Side-chain changes in a minibinder against an AbiEii/AbiGii family protein

The target is a nucleotidyl transferase AbiEii/AbiGii toxin family protein from a Candidatus Bathyarchaeota archaeon.

Target sequence: MAKYVEMVRAREKEVANLIEFLSEKSKGFEKPKLILIGGYGLRAFIPFVRSTRDCDFALRKENWHLDEVKKWLAEEFLIETFEKKDSSGYMRCIKLIKIGRRHVRVSLDFMEGEVTGRAEKDVVKIDEMFVLNSWRTKIGIADREIEVRVPSYTDYLILKVVSGRVSDAKDIAALVWKNGLPERLEERVKEIIPYPEVFREKLRKSILPIIKDKRFLHSWRGTFMTTEFSEEIKGQIIQQLSKLDL

Starting binder: KVEIDYEEVRAALEYFALVAGLSEPEGQSEFSRQELAQIHFDIVTLFEGDGSDAEDAAFWDALDAE

This is the structural model for those sequences.
């Protein structure tokens, strides 16, 4: 366990440095607009922090911005690019940092045009409104407050539901507990999910069953390192999410 | 089987909370063995394993078998 403490510290410090580097290169996340999503983006919406492995960015496909970001990172990172015809790209950047005799992996992921999950239909479009409604805030990383650009709460929540994994169910519970359900969620789902039925399917067949599981309370409390989450709060979250079934 | 040093996890909690930017949580010493096990799993999977839902299910199934 003690070795992991040093490794977590080292990764968090490097991620903080990389976010500041990307901010500088993109002129404050404007050219291109790099929008922080995933586990680090979660820190903008809730007062709890969980451990996370990857630092994920979304961007809209305009003028092939991934090639520019690739140039900024090419000296230090191993870079893999996966291109989809005409609409989207994906770039994974990995480097190793040395901590004593150990190496710690640092990963940046860039999703251009769309964010995709495991199934072919698990798609969220990075449309014009996704970018226009993104906003700047500060998040805590490695004892620093760092300025980032994040999605609107509505778009962030949609990303989590479509992703639909166990970790996403924990994040969704935290988001709904602290922020409630956003206004006009159903309208926005139809705007940016090419197959809007995926949202309901993920809620019914993944997210709600995970939250209802007898192990969820203890699992959530462990993941967010707090005992404030109660069966009563869990019940209220389930009630709110069940209304979206319609 | 899951081999977890619960006292080592408990001793590291305050440091992880500070490093991750967590506020010092009330009742931190009151985490259950299941909650400490989840903390252990989350930290280990940052560096080992793939963090998939299958890996999470296998972890909990092994823990429940104890």
């Amino acid at each position: 366990m003690a070795k992991y403490v040093e490794m977590v510290r080292a990764r968090e410090k490097e991620v903080a440095n990389l976010i500041e580097f990307l901010s500088e290169k993109s002129k404050g996340f404007e050219k291109p607009k790099l929008i922080l999503i995933g586990g680090y983006g979660l820190r903008a919406f809730i007062p709890f922090v969980r451990s996370t492995r990857d630092c994920d960015f979304a961007l809209r496909k305009e003028n092939w911005h991934l090639d520019e970001v690739k140039k900024w990172l090419a000296e230090e990172f191993l870079i893999e690019t996966f291109e989809k015809k005409d609409s989207s790209g994906y770039m994974r950047c990995i480097k190793l940092i040395k901590i004593g005799r150990r190496h710690v992996r640092v990963s940046l992921d860039f999703m251009e045009g769309e964010v995709t999950g495991r199934a072919e239909k698990d798609v969220v479009k990075i449309d014009e409104m996704f970018v226009l409604n993104s906003w700047r805030t500060k998040i805590g990383i490695a004892d620093r407050e760092i300025e980032v650009r994040v999605p609107s709460y509505t778009d962030y929540l949609i990303l989590k539901v479509v992703s639909g994994r166990v970790s996403d169910a924990k994040d969704i519970a935290a988001l709904v507990w602290k922020n409630g359900l956003p206004e006009r969620l159903e309208e926005r789902v139809k705007e940016i999910i090419p197959y809007p039925e995926v949202f309901r399917e993920k809620l019914r067949k993944s997210i709600l069953p995970i939250i209802k599981d007898k192990r969820f309370l203890h699992s959530w409390r462990g993941t967010f390192m707090t005992t404030e989450f109660s069966e009563e709060i869990k019940g209220q979250i389930i009630q709110q999410l069940s209304k979206l079934d319609l | 089987k899951v081999e977890i040093d619960y006292e080592e996890v408990r001793a590291a909690l305050e440091y992880f909370a500070l490093v991750a930017g967590l506020s010092e949580p009330e009742g931190q010493s009151e985490f259950s063995r299941q909650e400490l096990a989840q903390i252990h799993f989350d930290i280990v999977t940052l560096f080992e394993g793939d963090g998939s839902d299958a890996e999470d299910a296998a972890f909990w199934d092994a823990l429940d078998a104890e």

All structures and binding effects here are model predictions, and none is an experimental finding.

The first variant, L22F, likely leaves complex formation about where it is in the parent, meaning the best design so far. Leu22 sits in a binder loop and rests against the target's Val49. Phenylalanine keeps that contact and also reaches the target's Val8, Glu12, Ser51 and Met225, but the binder's Phe16 loses its hold on Met225. The larger ring may partly be taking over a neighbor's job. Leucine stays.

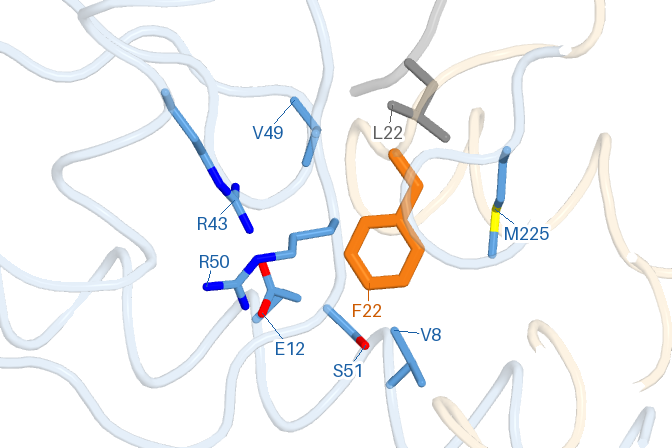
L22F near the target's Val8, Val49, Ser51 and Met225, with the old side chain gray, the new one orange and target residues blue. Each close-up shows one of several predicted models, with close polar atoms joined by dashes; the text counts only contacts that most of the models share.

For G21L/H40Q, the predicted effect on binding is strongly unfavorable, and the model finds no convincing way to dock the binder. In the parent, loop residue Gly21 makes no consistent contact with the target, while His40 in helix 2 lies against the target's Met1. Glycine allows backbone angles that leucine tolerates poorly, so the loop may be strained, or the histidine contact may be missed. The two cannot be separated, and both changes are dropped.

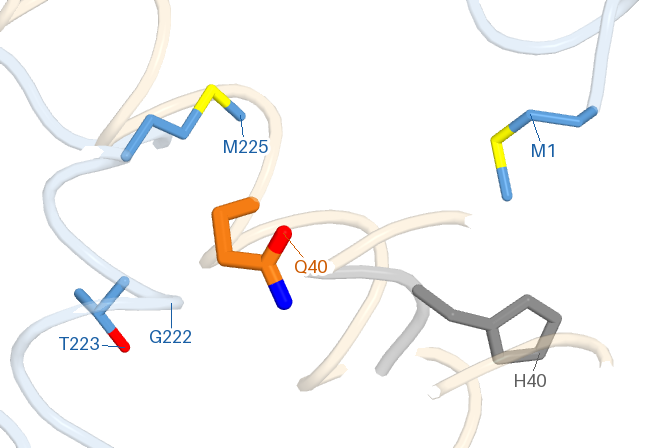
H40Q overlaid on the parent's pose, near the target's Met1 and Met225.

By the model's reckoning, F47Y is a much stronger binder than the parent. Phe47, in helix 2, nestles among the target's Tyr4, Met7, Val8 and Arg11. Tyrosine keeps all of this packing and adds hydrogen bonds to the backbone of Met7 and Val8. Binder helix 1 adjusts too: Glu8 bonds to the backbone of the target's Val5, and Tyr15 to the target's Glu12 and Ala142 backbone, although Tyr15 and Phe16 give up some packing. My inference is that this site rewards a side chain that can both pack and hydrogen bond. F47Y becomes the parent.

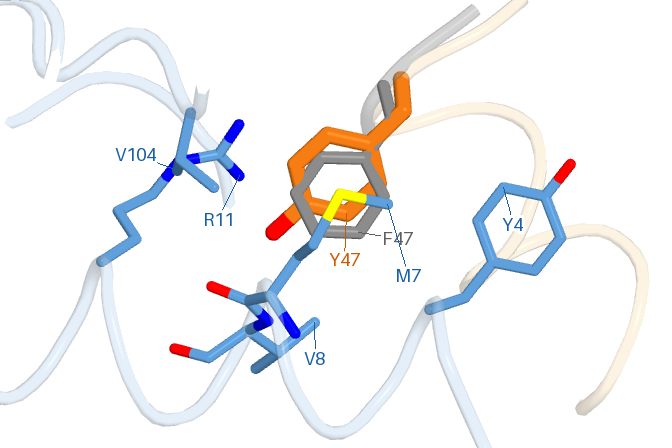
F47Y among the target's Tyr4, Met7, Val8 and Arg11.

E26L probably makes little difference to complex formation. Glu26, in a binder loop, hydrogen bonds to the target's Thr226 and Thr227. Leucine cannot make those side-chain bonds and simply leans on Thr226. Water may compete well for these polar groups, which would make the bonds worth less than they look. The parent keeps glutamate.

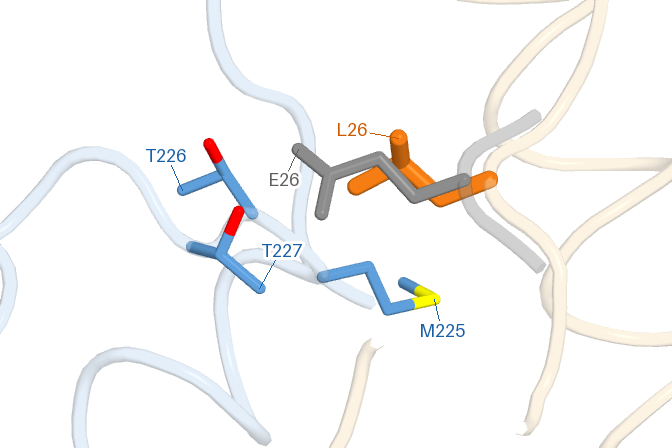
E26L beside the target's Met225, Thr226 and Thr227.

The modelled effect of I43Y on binding is unfavorable. Ile43 in helix 2 touches the target's Tyr4, and tyrosine extends that to Val5, Val8 and Ser51. However, the binder's Tyr47 loses its bonds to the target's Met7 and Val8 backbone, bonding to the backbone of His103 instead, and the binder's Tyr15 comes off Val8. The ring seems too bulky to fit without displacing its neighbors, so the change is discarded.

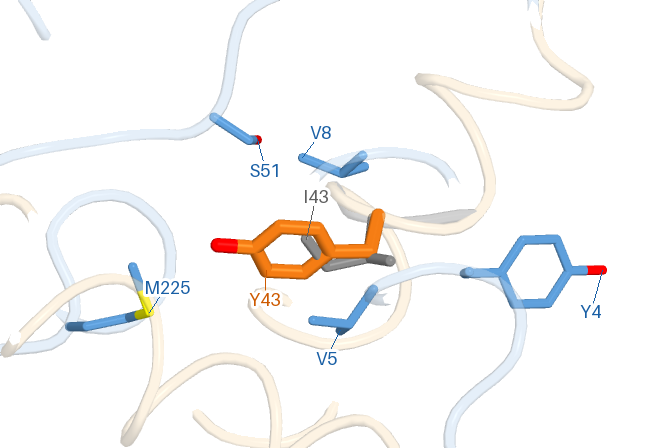
I43Y next to the target's Tyr4, Val5, Val8 and Ser51.

As the model sees it, V19L/Y47Q binds about as well as the parent. In helix 1, Val19 contacts the target's Arg43, Val49 and Gly140, whereas leucine keeps Val49 and shifts toward Glu12 and Ala142. Gln47 still packs against the target's Tyr4 and Met7, and exchanges tyrosine's backbone bonds for a hydrogen bond to Arg11. The binder's Tyr15 loses its bonds to Glu12 and Ala142, while its Phe16 regains the target's Val8. Either both changes are harmless or they offset each other. Neither is kept.

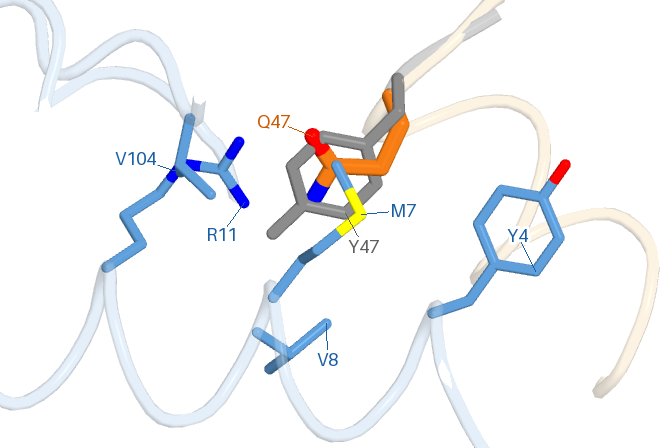
Y47Q with the target's Tyr4, Met7, Val8 and Arg11.

F16Y likely leaves complex formation unaffected. In the current parent, Phe16 of helix 1 lies against the target's Val49, Arg50, Ser51 and Met225. Tyrosine touches the same residues, its hydroxyl finds no hydrogen bond on the target, and the binder's Ala20 slips off Val49. An added hydroxyl presumably needs a partner to pay off. Phenylalanine stays.

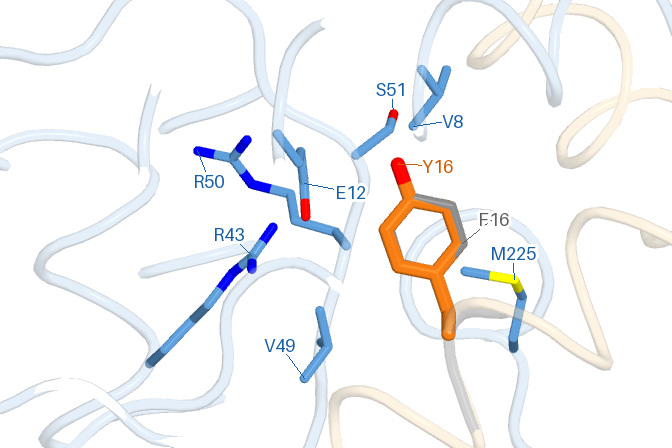
F16Y against the target's Val49, Arg50, Ser51 and Met225.

For E35L/V44I, the predicted effect on binding is severely unfavorable, with no reliable bound arrangement. Both positions are in helix 2. In the parent, Glu35 forms a salt bridge with the target's Arg221 and a hydrogen bond with His218, and Val44 rests on the target's Tyr4. Leucine can make neither polar interaction, which makes it the more obvious suspect, but isoleucine's extra carbon could also crowd Tyr4. The pair is dropped with the cause unresolved.

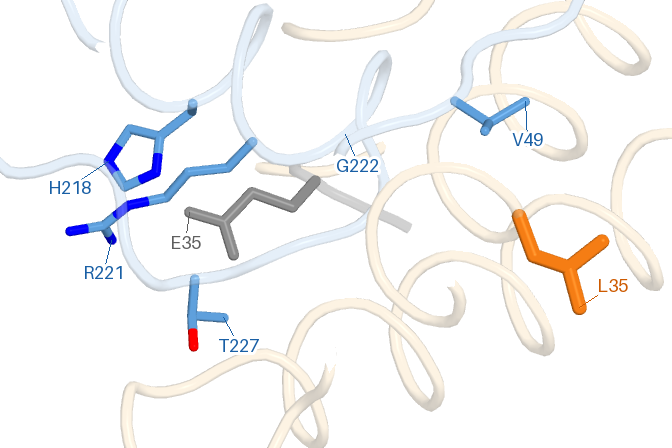
E35L placed on the parent's pose, near the target's His218 and Arg221.

By the model's estimate, E7T is as good a binder as the parent. Glu7 in helix 1 touches the target's Met1 and hydrogen bonds to its backbone, while the shorter threonine contacts the target's Ala2 instead. Chain ends are often mobile, which may be why this exchange matters so little. The parent is unchanged.

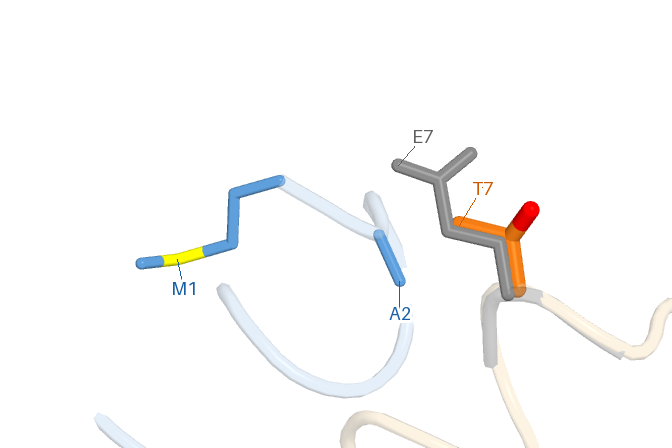
E7T beside the target's Met1 and Ala2.

E30D is expected neither to favor nor to disfavor complex formation. This binder loop position only grazes the target's Thr227, whether it holds glutamate or aspartate. The charge is the same and there is hardly any contact to lose, so the result is unsurprising. Glu30 stays.

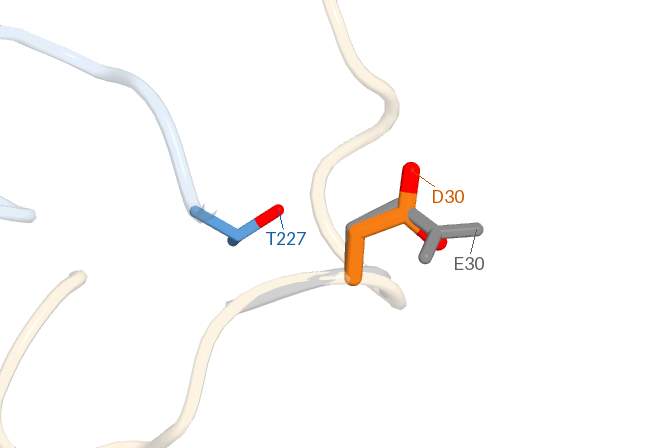
E30D near the target's Thr227.

For Y47Q on its own, the computed effect on binding is roughly nil. Compared with tyrosine, glutamine again loses the packing on the target's Val8 and Arg11 and the backbone bonds to Met7 and Val8. It keeps Tyr4 and Met7 as packing partners and hydrogen bonds to Arg11, while the binder's Phe16 picks up Val8. So neither the ring nor those particular backbone bonds appear essential. What tyrosine and glutamine share, and phenylalanine lacks, is a hydrogen-bonding tip. This also suggests that V19L was close to neutral in the earlier pair. Tyr47 is retained.

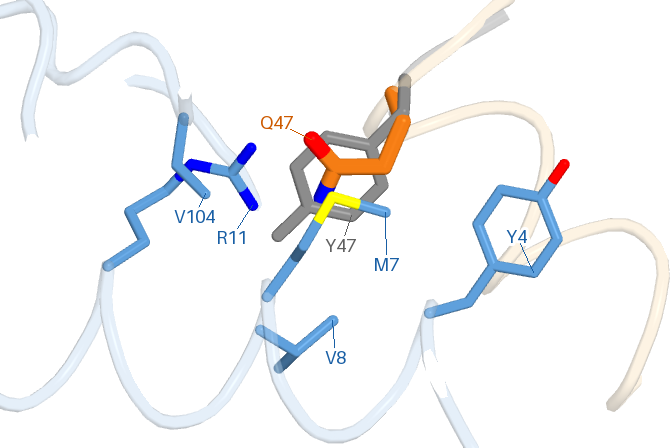
Y47Q alone, among the target's Tyr4, Met7, Val8 and Arg11.

The model rates F31E/Q38E a far weaker binder than the parent and cannot place it on the target with any certainty. In the parent, loop residue Phe31 covers the target's Met225, Thr226 and Thr227. Gln38, in helix 2, hydrogen bonds to the target's Ser219 and sits against Gly222. The variant replaces a hydrophobic ring and a neutral amide with carboxylates, which are costly to pull out of water without a positive partner. Either change or both could be responsible, and neither goes forward.

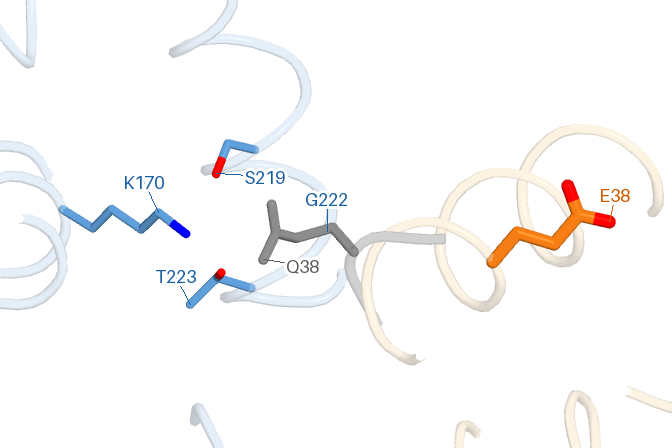
Q38E superimposed on the parent's pose, near the target's Ser219, Gly222 and Thr223.

I43L likely has little effect on complex formation. The binder's side chain moves from the target's Tyr4 to the adjacent Val5, without the disruption around it seen with tyrosine. That fits the idea that position 43 accepts a medium aliphatic residue but has limited room. Isoleucine stays.

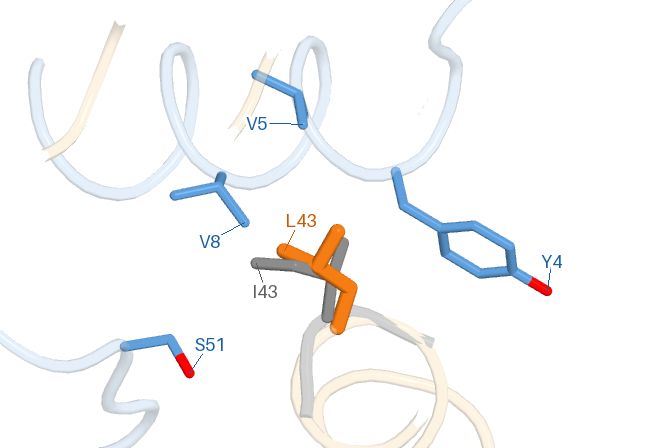
I43L near the target's Tyr4 and Val5.

The predicted effect of F16L on binding is neutral. Leucine loses the target's Arg50 but still touches Val49, Ser51 and Met225. With phenylalanine, tyrosine and leucine all faring alike, binder position 16 seems to need hydrophobic bulk more than an aromatic ring. The parent keeps Phe16.

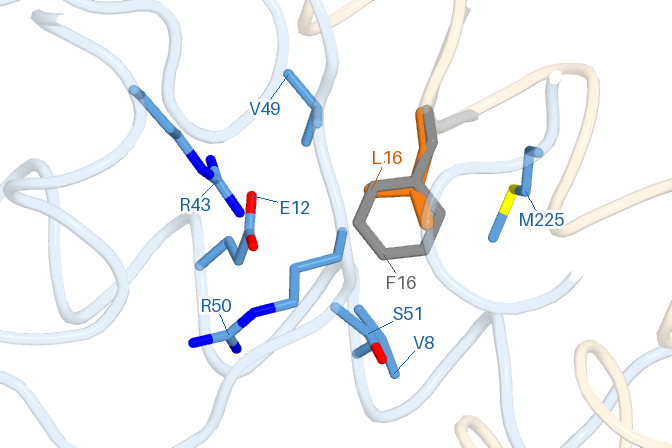
F16L with the target's Val49, Arg50, Ser51 and Met225.

By the model's reckoning, D42N/D56E is a stronger binder than the parent. In helix 2, Asn42 keeps the hydrogen bond that aspartate made to the target's Thr223, but without the charge. In helix 3, Asp56 merely touches the target's Val166, whereas the longer glutamate forms a salt bridge with Lys170 and a hydrogen bond with Ser219. The binder's Trp60 gives up its own bond to Ser219 and shifts from the target's Asp213 and Phe216 toward His218. The extra reach at 56 is a plausible explanation, but removing the charge at 42 could help too, and neither was tried alone. Both changes are kept.

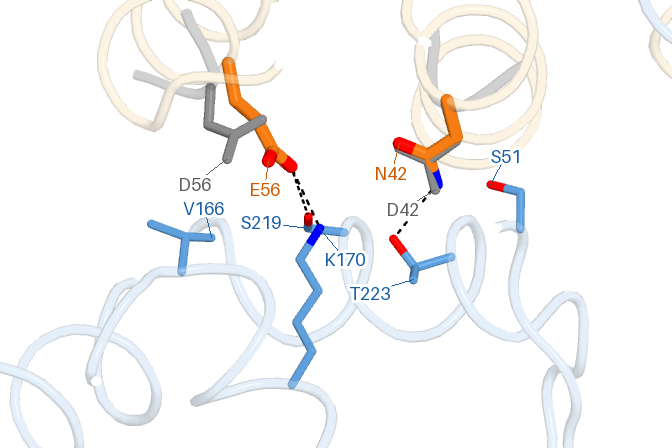
D42N and D56E with the target's Val166, Lys170, Ser219 and Thr223.

The best design overall is therefore D42N/F47Y/D56E. It is predicted to bind much better than the starting binder, and the model is confident about its interface.

Final binder: KVEIDYEEVRAALEYFALVAGLSEPEGQSEFSRQELAQIHFNIVTLYEGDGSDAEEAAFWDALDAE

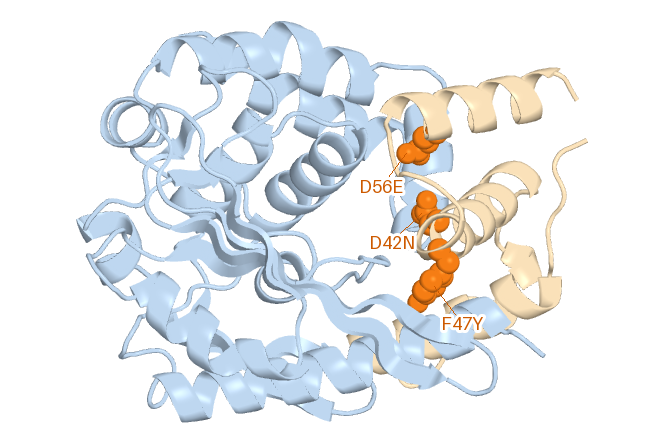
The final complex, with the target pale blue, the binder pale orange and the side chains that differ from the start as orange spheres.

So what does this target want? The predictions most clearly favor a side chain at binder position 47 that packs against the target's Tyr4 and Met7 and also hydrogen bonds, with tyrosine and glutamine both serving. Nearby, they favor isoleucine or leucine at 43. Position 16 takes any of the sizable hydrophobic residues tried against the target's Val49 and Met225.

Along the target's Arg215 to Thr223 stretch and at Lys170, the models favor well-matched polar groups. The binder's Asn42 and Glu56 are favored as a pair, and its Asp61 and Asp64 form salt bridges with Arg215, though their value is untested. It is prudent to preserve the binder's Glu35 against Arg221, Gln38 against Ser219 and Phe31 over Met225 to Thr227, along with Gly21, His40 and Val44, bearing in mind that the evidence for each comes only from double changes.

The predictions argue against a bulky ring at 43 and against the pairs G21L/H40Q, E35L/V44I and F31E/Q38E. The changes tried at binder positions 7, 19, 22, 26 and 30 are tolerated but offer no predicted gain, and extra contacts are no reason to keep a change if they come at a neighbor's expense.